The target is a NADAR domain-containing protein from Dikarya.

Target sequence: MPSKRQRQPKTGESPDSPPNGPIYFWKPEQPHGFLGQWYESEFTVSQLNDAGEHVEIKYKNCEHYMMHRKGILFAPDDSTTQEILSAGKPVPSPRTLKSLGRQIPNFDEDIWKKERLKIVVEGNYLKFTQNEDLRAQLLATGDRELVEASPRDRIWGVGFGAKNAEAQRHRWGLNLLGKALMEVRDRIRNEERMGSEEPEDAESPRVKRRKS

Starting binder sequence: DFLDSLDLTDDVMEAMYDIMNMFDYENEELRELLDLAYNGEADEKQKEEVMKIFKKYLKENPEAYEEFKRILEQ

This is the structural model for those sequences.
């Protein structure tokens, strides 16, 4: 396998100062909306049922996935958890998923705080690895900071809209979705680099000084 | 006055959220109505109620009012 030239980060200044600031996103229909949990982005998870058979679970977007995983975490056998999967619409409405999420029994905030970031990372990894056009868009963000500019959410977002978020940086919330997306971006980038490099760890005669 | 001339645009609503976060103003009724308005789901009466509640808050909290004006004048 021929070796590929490593991408080198740009250094120095550009005459036209290309965009290098944060990417602010929130609603699916707004700029960069493909980064949001509600963006239509079908993906599947394979799991074993009680009979030992592989079944595929289809998710409409990352919010759908997160709500179902929340149900599994606290009440895997409850009808509410199954109803989340059976919402039946191409894009689950926020009202419907929010209502079902509030009905999940045995909710424990401390447990949720410990698990939620991992769940969102896994959902976004599935979204961006199973949707080639979305994967390309995520990787095209380069090393830019990804920021959920939700004025209504200081846990997953920063609690300020796109126009005010930069000026209020010292008051930002946690931006957990932005952090999850940057982790997913890094994982996919590393896998792409490793998948394009030949794993040579033996002293094979085929490893030559000169590549053909 | 300044508030009476405002339309409930995305910029105005974002400034309202920003002010509520900046000054730790907790008002669940306002939050729910503002959420509906920002999502394009509010009727005209609900939009009027947002303005009524927020205007009352600003009249009672001059520092928040001055900051709200500053944000919108940027």
């Amino acid at each position: 396998m021929p070796s590929k030239r490593q991408r080198q980060p740009k250094t120095g200044e550009s005459p036209d100062s290309p965009p290098n600031g944060p990417i602010y996103f929130w609603k699916p229909e707004q700029p960069h909306g493909f980064l949001g949990q509600w963006y239509e982005s079908e993906f599947t998870v394979s799991q074993l049922n009680d009979a030992g058979e592989h079944v595929e679970i289809k998710y409409k977007n990352c919010e759908h996935y997160m709500m179902h995983r929340k149900g599994i975490l606290f009440a895997p056998d409850d009808s509410t958890t199954q109803e989340i999967l059976s919402a039946g619409k191409p894009v689950p409405s926020p009202r419907t998923l929010k209502s079902l999420g509030r009905q999940i029994p045995n909710f424990d905030e401390d447990i949720w705080k410990k698990e939620r970031l991992k769940i969102v990372v896994e959902g976004n990894y599935l979204k961006f690895t199973q949707n080639e056009d979305l994967r390309a868009q995520l990787l095209a963000t380069g090393d830019r900071e990804l920021v959920e500019a939700s004025p209504r959410d200081r846990i997953w977002g920063v609690g300020f809209g796109a126009k005010n978020a930069e000026a209020q940086r010292h008051r930002w919330g946690l931006n957990l979705l932005g952090k999850a997306l940057m982790e997913v971006r890094d994982r996919i980038r590393n896998e792409e680099r490793m998948g394009s490099e030949e794993p040579e760890d033996a002293e094979s005669p085929r490893v030559k000084r000169r590549k053909s | 006055d300044f508030l009476d001339s405002l339309d409930l645009t995305d910029d105005v609503m974002e400034a309202m959220y920003d002010i509520m976060n900046m000054f730790d103003y907790e008002n669940e009724e306002l939050r729910e109505l503002l959420d509906l308005a920002y999502n394009g789901e509010a009727d005209e009466k609900q939009k009027e109620e947002v303005m009524k509640i927020f205007k009352k808050y600003l009249k009672e909290n001059p520092e928040a009012y001055e900051e709200f004006k500053r944000i919108l004048e940027q």

None of these binders was made or assayed; all structures and binding effects are predictions.

What happens when binder Tyr17, which rests against target Pro151 and Arg152, becomes methionine? Tyr17Met ranks lower than the starting design, which stays as the reference, the best design so far. The variant cannot be placed on the target with confidence, so its contacts are unknown. A flexible chain may cover the proline and arginine less well than a flat ring does.

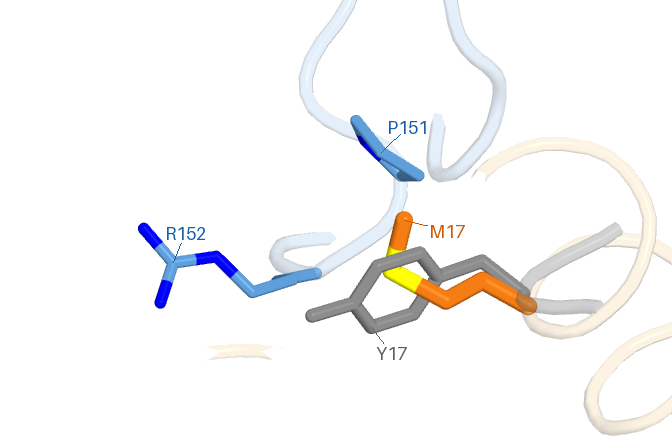
Tyr17Met laid onto the earlier design's pose, with the old side chain in gray, the new one in orange, and target Pro151 and Arg152 in blue. Dashes in these pictures mark polar contacts in a single prediction; only those that persist from model to model count as bonds in the text.

Binder Asn39 hydrogen bonds to target Arg152, so what does lengthening it through Asn39Gln do? Predicted affinity is lower, and asparagine stays. No reliable pose emerges, though one possibility is that the extra carbon carries the amide out of position.

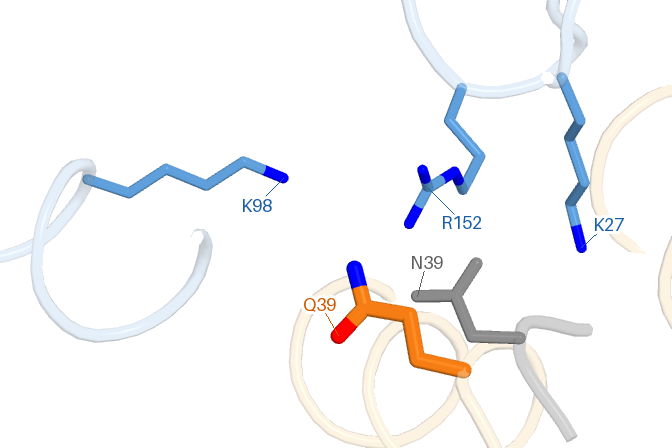
Asn39Gln beside target Lys27, Lys98 and Arg152.

How does Asp10Glu fare, at a position in the binder's first helix that has no lasting contact with the target? It brings a predicted gain and becomes the reference. Glu10 forms a salt bridge with target Lys27. The charge is unchanged, so the benefit probably comes from reach: the longer side chain brings its carboxylate within range of the lysine.

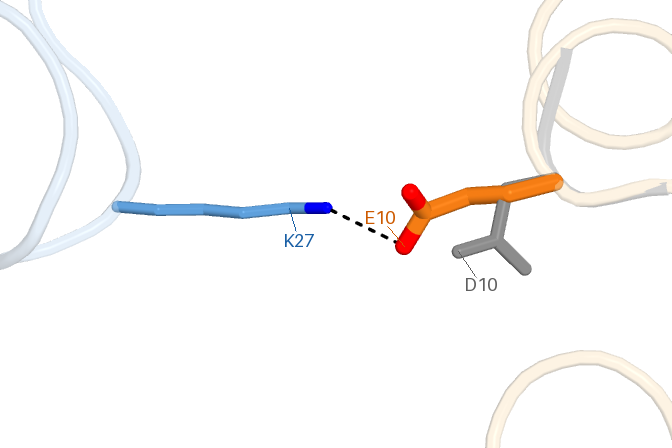
Asp10Glu and target Lys27, with the old binder laid onto the new pose.

Glu41, in a binder loop, lies along target Arg95 and forms a salt bridge with it. What follows from Glu41Leu? The predicted effect is strongly negative, and the variant has no dependable pose. Leucine offers a nonpolar surface but cannot pair with a charge, which may be what this arginine requires.

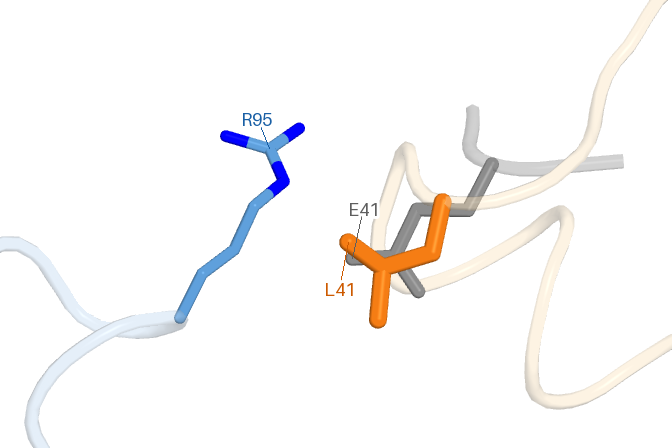
Glu41Leu next to target Arg95.

What if the same binder glutamate, paired with target Arg95, becomes a neutral polar residue through Glu41Asn? This variant is predicted to bind worse, so Glu41 stays. The shorter Asn41 only grazes the arginine. Taken with leucine, this suggests that polarity softens the loss but cannot replace glutamate's charge and length.

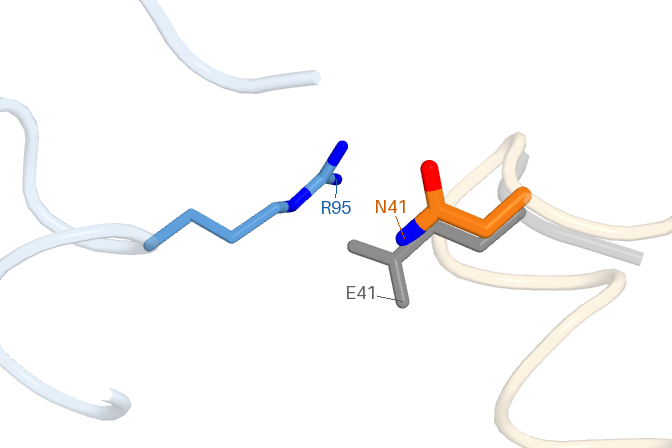
Glu41Asn next to target Arg95.

In the current reference, binder Asn39 merely brushes target Arg95 and Arg152. How does Asn39Asp compare? Predicted affinity is much higher, and Asp39 joins Glu10 in the reference. The aspartate makes a salt bridge with target Arg152, while binder Asn21 loses its contact with target Arg154. Asparagine and aspartate are nearly the same size, so the likely cause is a negative charge placed in a positively charged patch.

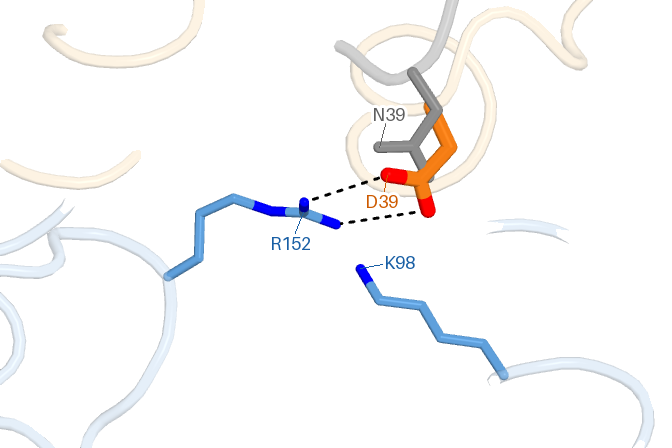
Asn39Asp with target Lys98 and Arg152.

Binder Met22 nestles against target Phe160, Asn164 and Gln168, and its backbone hydrogen bonds to target Arg171. What is the effect of Met22Lys? It is a predicted loss. Lys22 keeps these contacts apart from the one with Asn164. A positive charge may be unwelcome so near target Arg171.

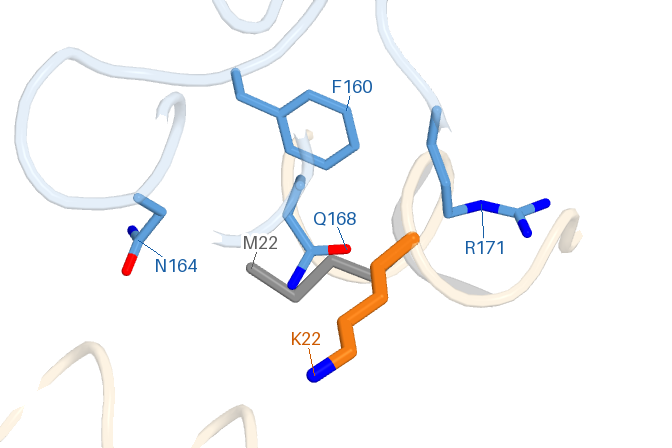
Met22Lys among target Phe160, Asn164, Gln168 and Arg171.

What does Tyr38Glu do in the binder's second helix, where the tyrosine hydrogen bonds to target Lys27 and leans on Arg152? The variant ranks far lower. Glu38 forms salt bridges with both residues and touches target Trp26, but binder Glu14 loses its own bridge to Lys27, and binder Asp18 and Met22 lose contacts with target Asn164. The new charge pairs seem to come at the expense of existing interactions, as well as the aromatic ring.

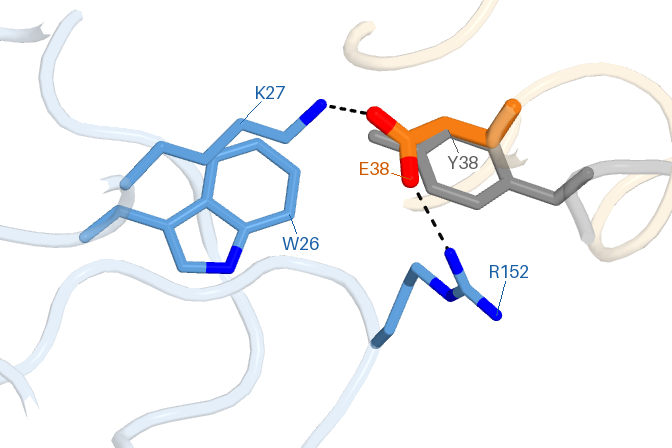
Tyr38Glu with target Trp26, Lys27 and Arg152.

Binder Asp35 forms a salt bridge with target Arg152, so how does the nonpolar substitution Asp35Leu turn out? Predicted affinity is much lower, and the reference is unchanged. The modelled pose is too uncertain to show whether the missing charge or leucine's shape is responsible.

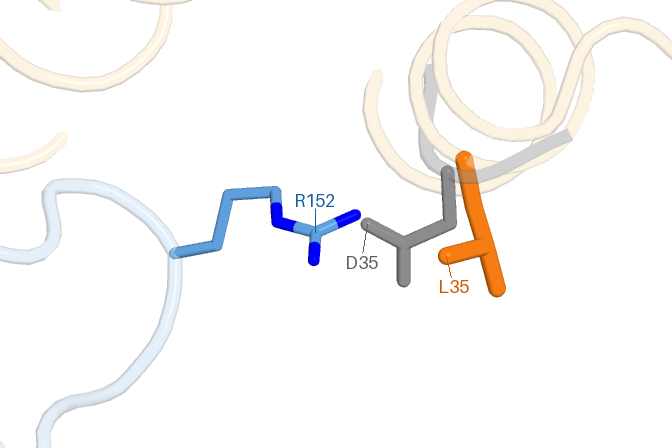
Asp35Leu beside target Arg152.

Binder Glu14 sits against target Trp26 and pairs with the charge of Lys27. What comes of turning its acid into an amide with Glu14Gln? A large predicted loss follows. Gln14 makes only glancing contact with target Trp26 and Pro151. Binder Tyr38 gains packing against target Trp26 and Lys27, but binder Glu10 loses its salt bridge and binder Arg31 its hydrogen bond to the backbone of target Arg152. Glu14 plausibly helps hold this whole region in place.

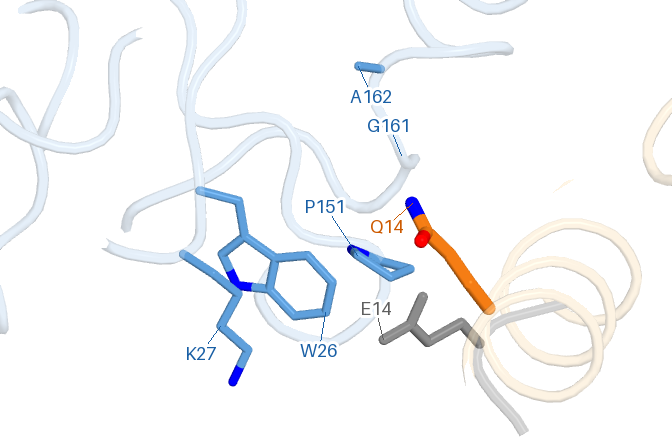
Glu14Gln with target Trp26, Lys27, Pro151, Gly161 and Ala162.

Binder Asn21 hydrogen bonds to the target backbone at Pro151 and Gly159 and lies against Phe160. How does the design respond to Asn21Tyr? It is predicted to bind much worse. Tyr21 still meets Phe160 and hydrogen bonds to target Arg154, but the backbone bonds vanish, the binder shifts, and its Glu14 parts from target Trp26 and Lys27. The ring is probably too bulky for a site where a small amide fits closely.

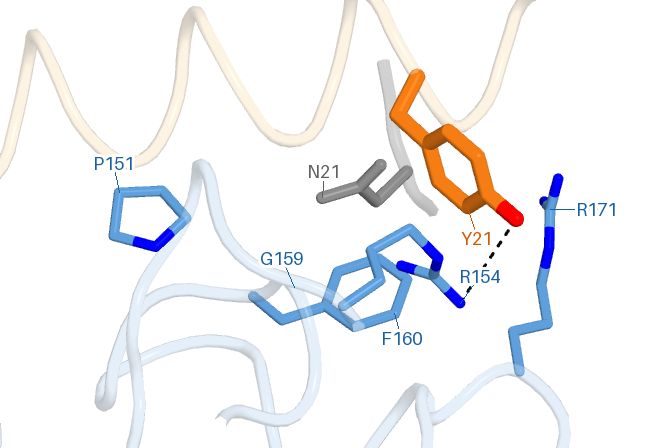
Asn21Tyr among target Pro151, Arg154, Gly159, Phe160 and Arg171.

What about Met22Leu, which keeps a nonpolar binder residue where methionine touches target Phe160, Asn164 and Gln168? The predicted effect is strongly negative. Leu22 retains Phe160 and the backbone bond to target Arg171, but reaches neither Asn164 nor Gln168. A shorter, branched side chain apparently cannot span this surface, even though it is similarly hydrophobic.

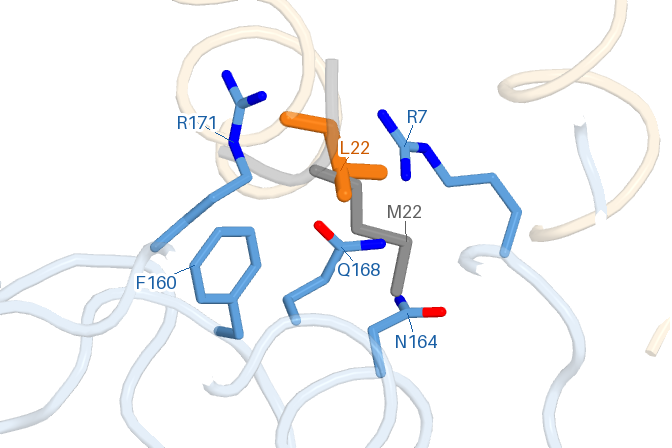
Met22Leu with target Arg7, Phe160, Asn164, Gln168 and Arg171.

Binder Asp18 contacts target Phe160 and hydrogen bonds to Asn164 and the backbone of Gly161. Where does Asp18Ile rank? It ranks far lower than the reference. Ile18 keeps only the contact with Phe160, and the pose moves. Binder Asp11 gains a salt bridge to target Lys163, while binder Glu10 and Glu14 lose theirs to Lys27. The hydrogen bonds, which isoleucine's side chain cannot make, likely help align the first helix.

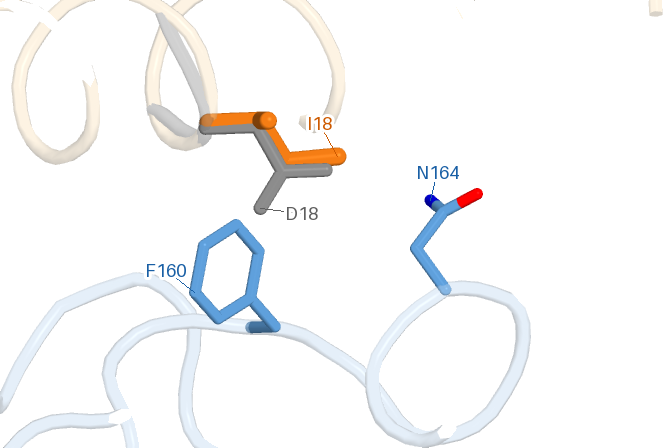
Asp18Ile near target Phe160 and Asn164, with the old binder laid onto the new pose.

And how does Asp18Glu fare, lengthening the binder acid that meets target Phe160, Gly161 and Asn164? Predicted affinity is higher, and Glu18 is carried forward with Glu10 and Asp39. It preserves the aspartate's hydrogen bonds and adds packing against target Pro151 and Asn164, while binder Asn21 regains contact with target Arg154. The extra carbon appears to fill space without disturbing the polar anchoring.

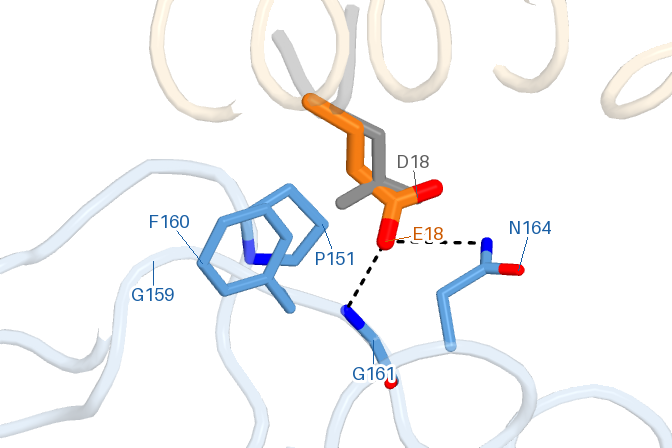
Asp18Glu among target Pro151, Gly159, Phe160, Gly161 and Asn164.

What happens when Met22Gln puts an amide in place of the binder methionine lying across target Phe160, Asn164 and Gln168? Predicted affinity is about the same, and the reference keeps methionine. Gln22 holds Phe160, Gln168 and the backbone bond to target Arg171, just as lysine does, so losing Asn164 need not be costly. Although the reference has changed between these trials, they suggest a preference for a long, uncharged chain that reaches Gln168.

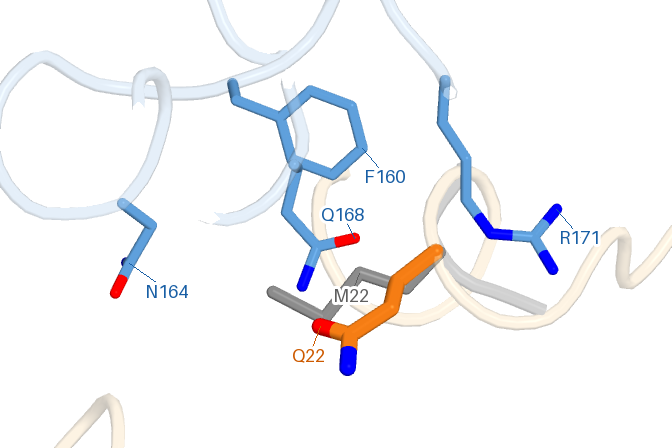
Met22Gln with target Phe160, Asn164, Gln168 and Arg171.

Binder Tyr17 now hydrogen bonds to target Arg152 as well as resting against it and Pro151. What does an acid do here, in Tyr17Asp? The variant is predicted to bind worse. Asp17 touches only Pro151. Binder Glu14 picks up a salt bridge to target Arg152, but binder Asp35 and Asp39 lose theirs, and binder Tyr38 loses its hydrogen bond to target Lys27. The ring, missing from methionine too, may hold the arginine where the second helix can reach it.

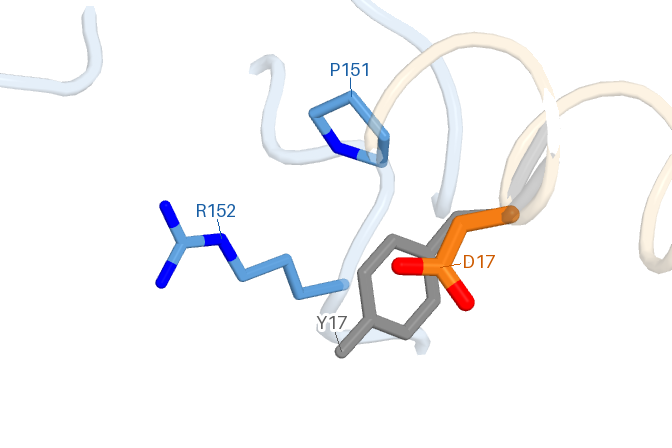
Tyr17Asp beside target Pro151 and Arg152.

How does Asp35Ile compare with the reference, in which binder Asp35 makes a salt bridge to target Arg152? It ranks about level, and aspartate is retained. Ile35 scarcely meets the arginine, and binder Gln74 loses a hydrogen bond to target Asn164. This salt bridge therefore seems dispensable here, so lost charge alone is a poor explanation for the leucine result on an earlier reference. The contacts do not reveal why the two differ.

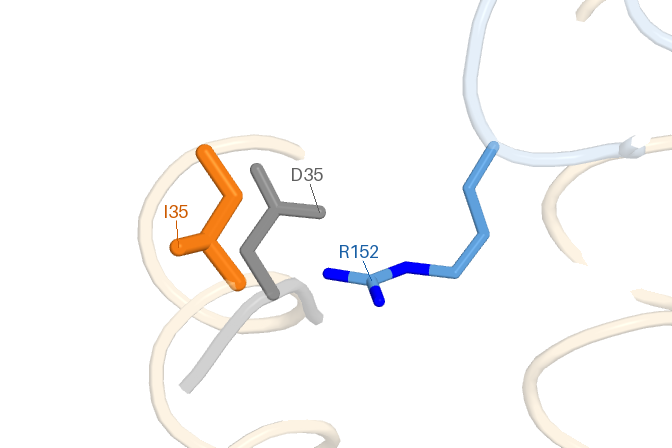
Asp35Ile beside target Arg152.

What does Glu14Tyr bring, where the binder glutamate lies against target Trp26 and Pro151 and forms a salt bridge with Lys27? The predicted effect is negative, and Glu14 stays. Tyr14 preserves the packing and hydrogen bonds to the lysine, while binder Gln74 loses its bond to target Asn164. Those retained contacts may explain why tyrosine costs less than glutamine, though neither neutral residue matches the acid.

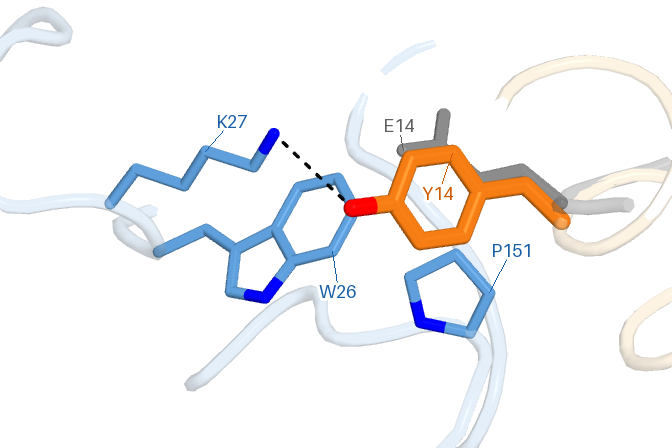
Glu14Tyr with target Trp26, Lys27 and Pro151.

The best design overall combines Asp10Glu, Asp18Glu and Asn39Asp. It ranks far higher than the starting design, and its interface is predicted with confidence.

Its sequence is: DFLDSLDLTEDVMEAMYEIMNMFDYENEELRELLDLAYDGEADEKQKEEVMKIFKKYLKENPEAYEEFKRILEQ

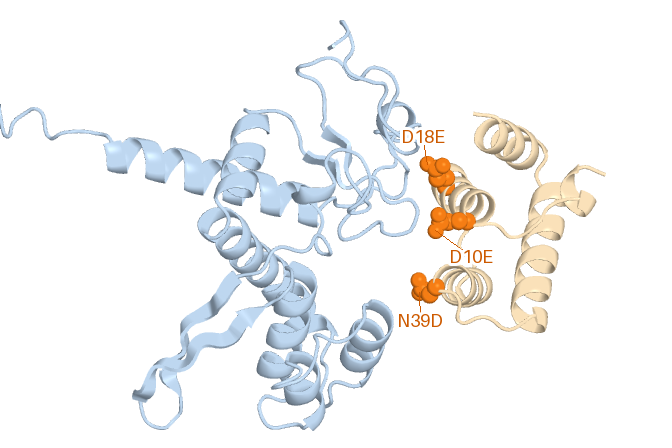
The whole final complex, with the target in pale blue, the binder in pale orange, and the side chains from Asp10Glu, Asp18Glu and Asn39Asp as orange spheres.

The predictions favor a binder that meets this target's lysines and arginines with well-placed acids. Glutamates at binder positions 10 and 14 pair with target Lys27, and glutamate at 41 pairs with target Arg95. Aspartate at 39 engages target Arg152 and, in the final complex, Lys98 as well. Position 35 is less clear-cut, accepting aspartate or isoleucine while faring poorly with leucine. Among these charges, tyrosines are preferred at binder positions 17 and 38, where they lie against target Arg152 and supply hydrogen bonds.

Around target Phe160, the predictions favor a close fit: glutamate at binder position 18 and asparagine at 21 to hydrogen bond with the target backbone, and methionine or glutamine at 22 to reach target Gln168. They argue against removing the acids at 14, 18 or 41, putting a bulky ring at 21, or using leucine or lysine at 22. They also argue against trading the tyrosines at 17 and 38 for acids, since even on this positively charged surface a new salt bridge can displace existing ones.